# Shaping a minibinder for SpoVG

Target, the putative septation protein SpoVG from Treponema denticola: MEITEVRVQRVSPGNSLKAYANITFDDCFVLHNVRVIEGNDGLYIGMPSRKLSNGEFKNIAHPITAEFREKMTKAVLEVYEKTPIMPGQEAEI

Starting design, a 65-residue minibinder: SRSARLDRLGNEMQAAFRRYQRDLRYAREILGSPAAVRRVNYDFDRELNALMHEYDAVQAEPEDD

The predicted pose of the binder on its target:
């Protein structure tokens, strides 16, 4: 299964939550609301979830192998690092 | 303050991620167990999801003084 597109939308600076990501697999399936999180030791991702009636959270979709989770993480973070954070660039185009 | 609460939640998420990394390494390298890897991922996601829910709720609050 191949990751064929990643879109990143940056959020407000100064917080641990840095961005949301959408991941497209094999040009045919998209996963929304993946979160990009910054800790002191670097960046990582959180899977989209929903709150169950018992108050617990369950992933809507998630990798079931560590290798694929790492593949998703690498793909999202590569796009995140390339996403502009400089003010004014989008406003001039 | 709202900013201080978000910082504390960020620190809790970082601690969860560090535990995850350590436990994942143990499950993969020492146990070699796919079931153990799934349990480690489940525990991390459960903890992170609860923290992220609280983070989202705090972020949606009106700005304090």
């Amino acid at each position: 299964m191949e990751i064929t597109e990643v879109r990143v939308q940056r959020v407000s600076p100064g917080n641990s939550l840095k961005a949301y990501a959408n991941i497209t697999f094999d040009d045919c399936f998209v996963l929304h609301n993946v979160r990009v999180i910054e800790g002191n030791d670097g960046l990582y991702i959180g899977m989209p979830s929903r709150k169950l009636s018992n108050g617990e959270f369950k992933n809507i979709a998630h990798p079931i192998t560590a290798e694929f989770r790492e593949k998703m993480t690498k793909a999202v973070l590569e796009v995140y690092e390339k996403t502009p954070i400089m003010p004014g660039q989008e406003a001039e185009i | 303050s709202r900013s201080a609460r978000l910082d504390r939640l960020g620190n809790e998420m970082q601690a969860a991620f560090r535990r995850y990394q350590r436990d994942l390494r143990y499950a993969r390298e020492i146990l070699g167990s796919p079931a153990a890897v799934r349990r480690v991922n489940y525990d991390f996601d459960r903890e992170l999801n609860a923290l992220m829910h609280e983070y989202d709720a705090v972020q949606a609050e009106p700005e304090d003084d």

The target site combines nonpolar and aromatic side chains (I37, Y44, F57, I64, A66) with charged ones (R35, D41, E67, R69, E70). Every structure and binding outcome here is a computed prediction, and none has been measured.

Each mutant is compared with the parent sequence, the best design so far. Substitutions always refer to the binder. The first parent is the starting design, which has no reliably predicted position on the target.

## Mutant 1

Does the mutant with Q14->D, Y20->F and R28->A retain less affinity than the parent sequence?

Prediction: Yes, it retains less. These helix 1 substitutions add an acid and remove a hydroxyl and a positive charge. Neither design docks convincingly, so contacts cannot explain the loss.

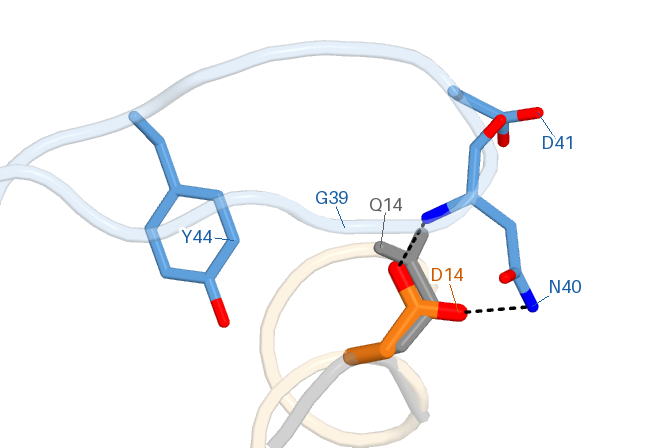
Q14->D near target G39, N40, D41 and Y44, with the old side chain gray, the new one orange and target residues blue. Dashes in these pictures mark polar contacts in a single prediction; the description keeps to bonds found in a majority of the models.

## Mutant 2

Does F17->I with F44->Q improve, impair or maintain binding?

Prediction: It likely impairs binding. Each helix loses an aromatic ring. Less nonpolar surface could hurt the fold or the interface, but the binder's placement remains uncertain.

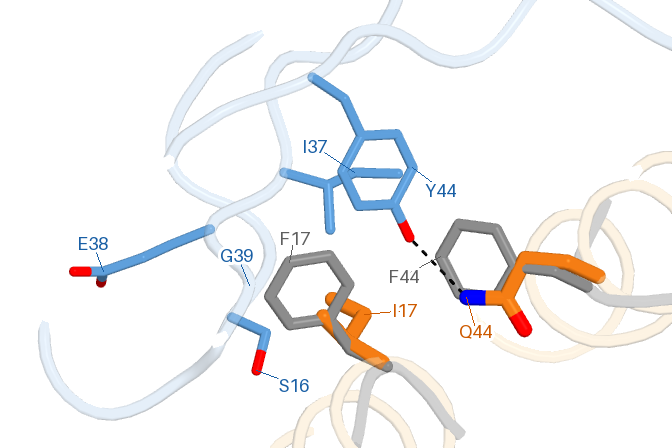
F17->I and F44->Q, with the old binder laid onto the new pose, near target S16, I37, E38, G39 and Y44.

## Mutant 3

Is N49->S a help, a hindrance or neither for binding?

Prediction: Neither, really. One polar side chain in helix 2 gives way to a smaller one, and no clear binding mode emerges. The parent sequence stays.

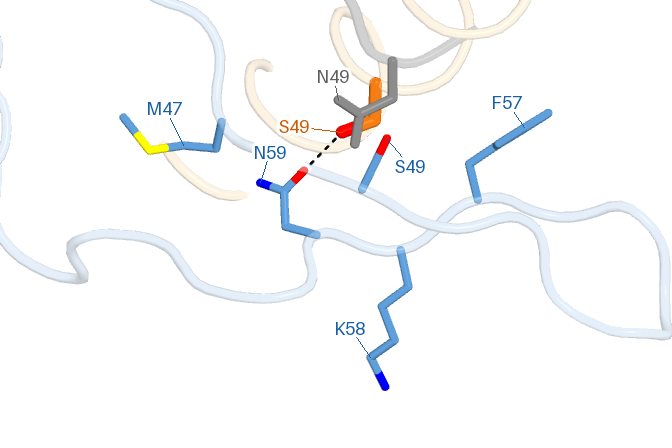
N49->S near target M47, S49, F57 and N59.

## Mutant 4

What is the verdict on R18->K with N41->Y?

Prediction: Neutral. Helix 1 keeps its positive charge at position 18, and helix 2 gains a ring. The interface is still unresolved, and neither substitution is kept.

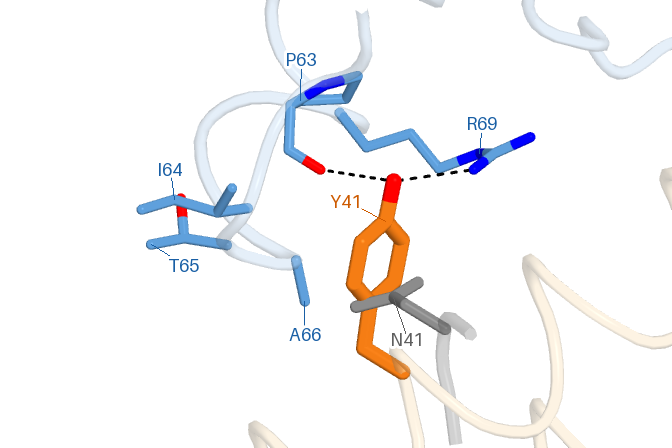
N41->Y near target P63, I64, T65, A66 and R69.

## Mutant 5

Does F17->L with R38->M improve binding, or is it a liability?

Prediction: It's a liability. Helix 1 loses a ring and helix 2 a positive charge. Without a dependable model of the complex, the cause is unclear.

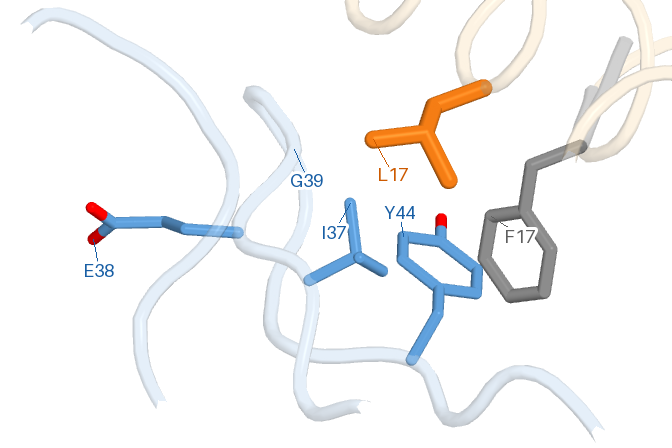
F17->L near target I37, E38, G39 and Y44.

## Mutant 6

Do D7->N, D45->M and Q59->L make a better, worse or equivalent binder?

Prediction: A worse binder. Each helix loses an acid, and helix 2 gains two nonpolar side chains. There are no trustworthy contacts to show which change matters.

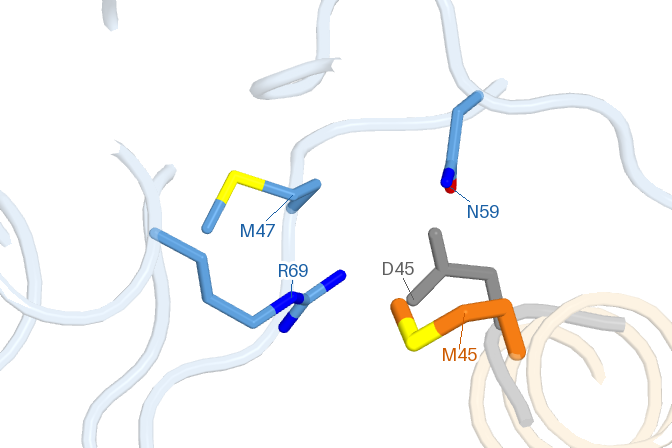
D45->M near target M47, N59 and R69.

## Mutant 7

Does the mutant with F17->V and N41->D retain less affinity than the parent sequence?

Prediction: Yes, it retains less. Its placement is again uncertain. Isoleucine, leucine and valine at binder position 17 have all appeared in poorer mutants, suggesting that a ring is useful there, though each comes with another substitution.

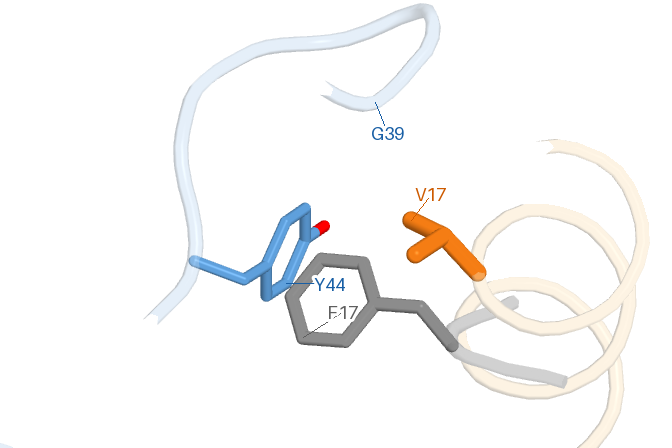
F17->V near target G39 and Y44.

## Mutant 8

Does N41->D alone improve, impair or maintain binding?

Prediction: It likely maintains binding. Exchanging amide for acid leaves the docking unsettled and is not kept. Its neutrality points to F17->V as the trouble in mutant 7, perhaps because valine is small and suits helices poorly.

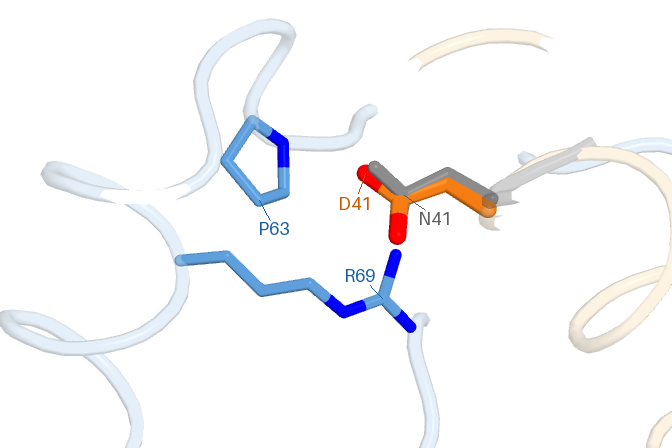
N41->D near target P63 and R69.

## Mutant 9

Are F17->Y, N49->S and A50->P together a help, a hindrance or neither?

Prediction: A help. The binder now takes a credible position. In helix 1, Y17 rests against target Y44. In helix 2, S49 hydrogen-bonds to the target's own S49, and binder S49 and P50 both lie against target F57.

Tyrosine and proline both pair well with aromatic rings, which may explain the gain. N49->S alone is neutral, so the others probably contribute, but their shares cannot be separated. All three enter the parent sequence.

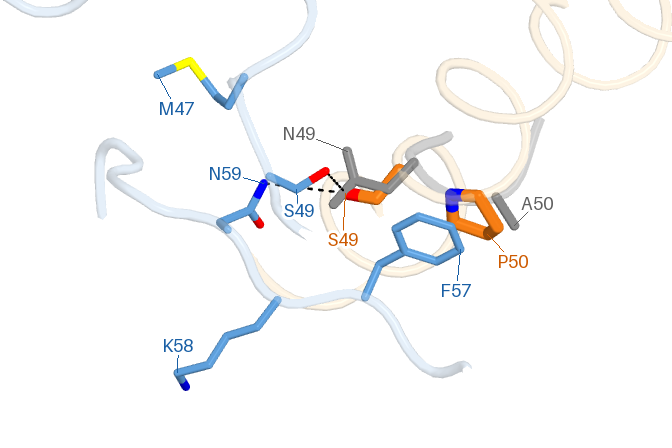
N49->S and A50->P near target M47, S49, F57 and N59.

## Mutant 10

What is the verdict on Y42->D?

Prediction: Beneficial. The helix 2 tyrosine has no consistent target contact, and the aspartate only grazes target H62. Elsewhere, binder R38 gains contact with target I64, binder H53 meets target R50, and binder N41 hydrogen-bonds to the backbone of target P63. Binder Y55 loses its packing against target S16.

The benefit seems indirect: removing a bulky ring may let the helix settle better. D42 is carried forward.

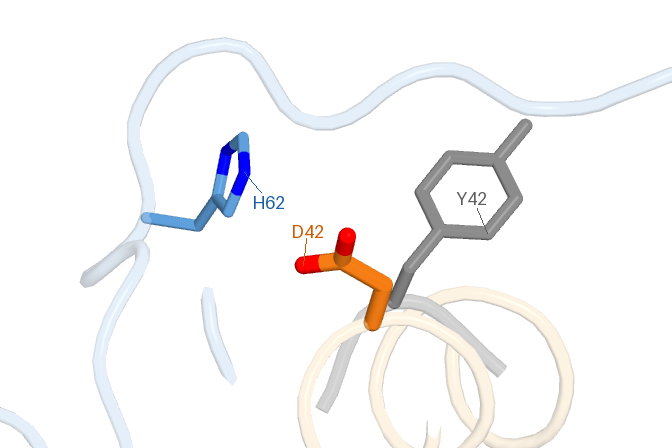
Y42->D near target H62.

## Mutant 11

Does R18->L with N41->W improve binding, or is it a liability?

Prediction: It's a liability. Binder R18 forms a salt bridge with target D41, which leucine scarcely reaches. Binder W41 lies across target I64, T65, A66 and R69 but gives up asparagine's hydrogen bonds to target R69 and the P63 backbone.

Binder D45, L48 and Y55 gain contacts, yet L24, R28 and R38 lose theirs with target A66, E67 and I64, respectively. Lost charge pairing, tryptophan's bulk or both may be responsible. The parent sequence stays.

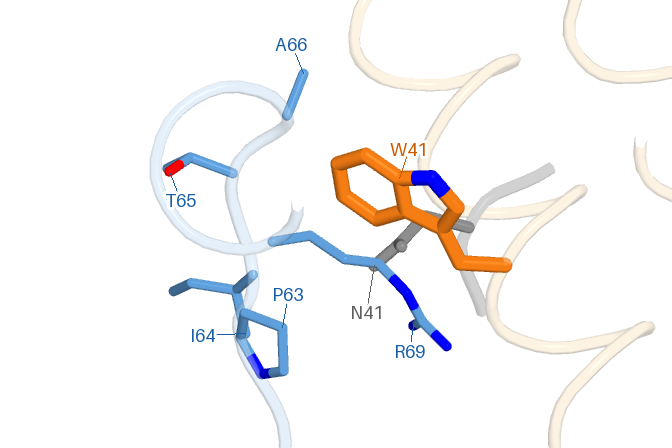
N41->W near target P63, I64, T65, A66 and R69.

## Mutant 12

Does H53->T make a better, worse or equivalent binder?

Prediction: A worse binder. From helix 2, H53 hydrogen-bonds to the backbone and side chain of target S49 and sits against target R50 and F57. Threonine keeps only the F57 contact, probably because it is too short for the rest. New packing by binder Y20 and Y55 does not compensate, so histidine stays.

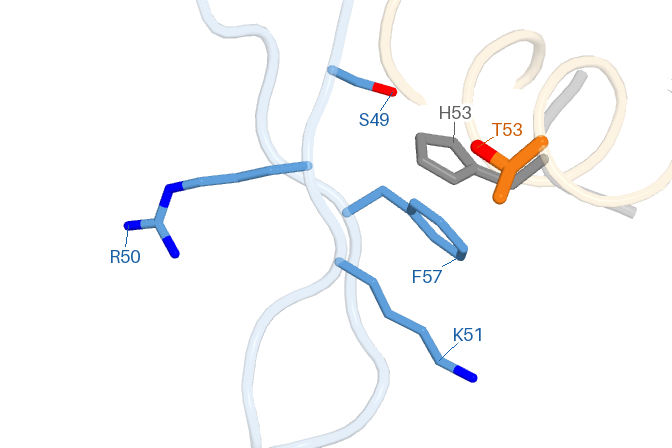
H53->T near target S49, R50, K51 and F57.

## Mutant 13

Does the Y55->T mutant retain less affinity than the parent sequence?

Prediction: No, it retains about the same. In helix 2, Y55 hydrogen-bonds to the backbone of target S16 and L17 and leans on the latter, whereas threonine only brushes target N15 and L17.

Binder N41 also loses its hydrogen bonds, and binder L24 its contact with target A66. New packing of binder V37 against target A66 and binder L48 against target I37 may offset these losses. The substitution is not kept.

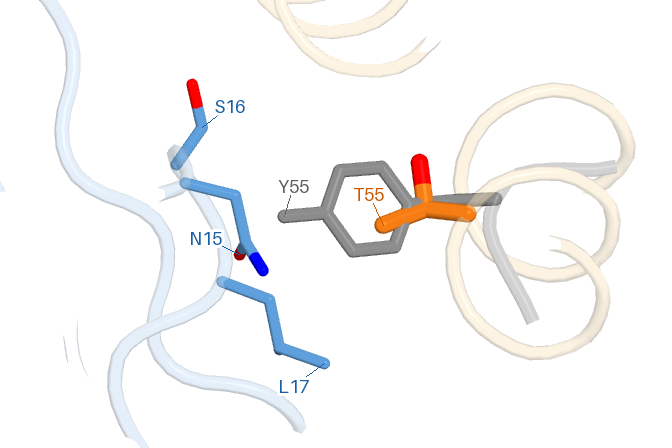
Y55->T near target N15, S16 and L17.

## Mutant 14

Does N41->L with H53->W improve, impair or maintain binding?

Prediction: It likely improves binding. Binder L41 trades asparagine's hydrogen bonds for packing against target I64, T65 and A66, a largely nonpolar patch that may suit leucine. Binder W53 preserves histidine's contacts, including the hydrogen bonds to target S49, and also reaches target K51.

Binder R28 and V37 now meet target A66, and binder D45 meets target M47. Neither substitution can take sole credit, and both are carried forward.

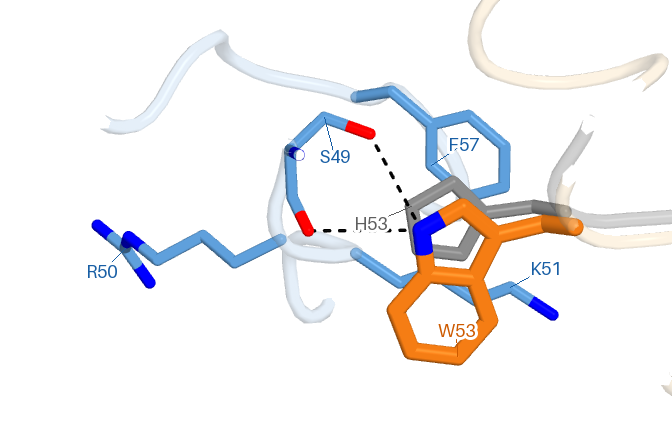
H53->W near target S49, R50, K51 and F57.

## Mutant 15

Is Q14->D with W53->H a help, a hindrance or neither?

Prediction: A help. In helix 1, D14 keeps glutamine's contact with target G39 and its hydrogen bond to the target N40 backbone. It loses packing against target N40 and a hydrogen bond to target D41, but gains one to the N40 side chain, an amide well suited to pairing with an acid.

Restored binder H53 holds target S49 and F57 while releasing R50 and K51, and binder L48 gains contact with target I37. Both substitutions are kept, and their effects cannot be separated. Q14->D also appears in the poorer mutant 1, so a group's outcome need not hold for each member.

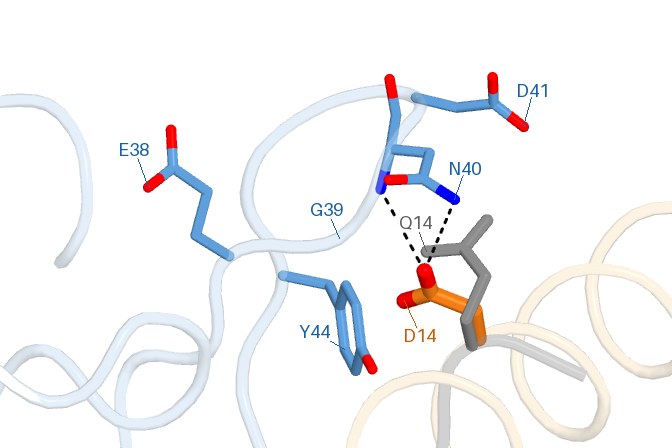
Q14->D near target G39, N40, D41 and Y44.

## What this target wants

The best design overall is mutant 15: SRSARLDRLGNEMDAAYRRYQRDLRYAREILGSPAAVRRVLDDFDRELSPLMHEYDAVQAEPEDD

It carries Q14->D, F17->Y, N41->L, Y42->D, N49->S and A50->P. It is predicted to bind far better than the starting design, with moderate confidence in the interface.

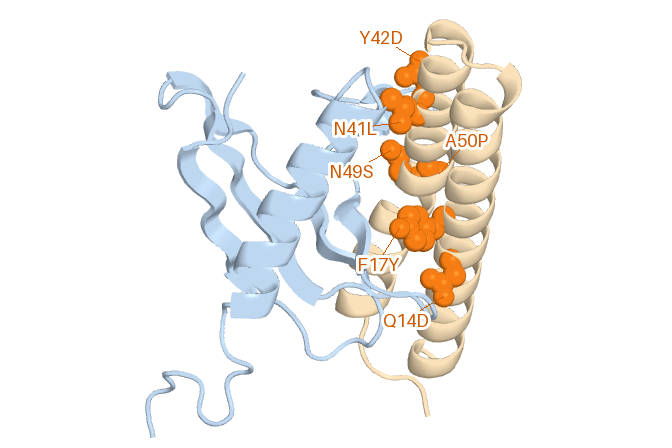
The whole final complex, with the target pale blue, the binder pale orange and side chains that differ from the start as orange spheres.

The predictions favor a nonpolar center: an aromatic residue at binder position 17 against target Y44, with binder M13, F44, L48 and M52 covering the patch around target I37 and Y44. Leucine at binder position 41 fits target I64 to A66, while binder S49 and P50 meet target F57, although these substitutions succeed only in groups. Binder position 53 appears to need a ring that can hydrogen-bond to target S49, as histidine and tryptophan do.

Polar partners complete the modelled interface. Binder D14 hydrogen-bonds to target N40, and salt bridges join binder R28 to target E67 and E70, binder D45 to target R69, and binder D56 to target R35. Aspartate is favored over tyrosine at binder position 42, while position 55 tolerates threonine.

The predictions argue most directly against threonine at binder position 53. With less certainty, because the substitutions come in combination, they also disfavor aliphatic residues at 17, tryptophan at 41, glutamine at 44, and removing the charges of binder R18, R28, R38 or D45.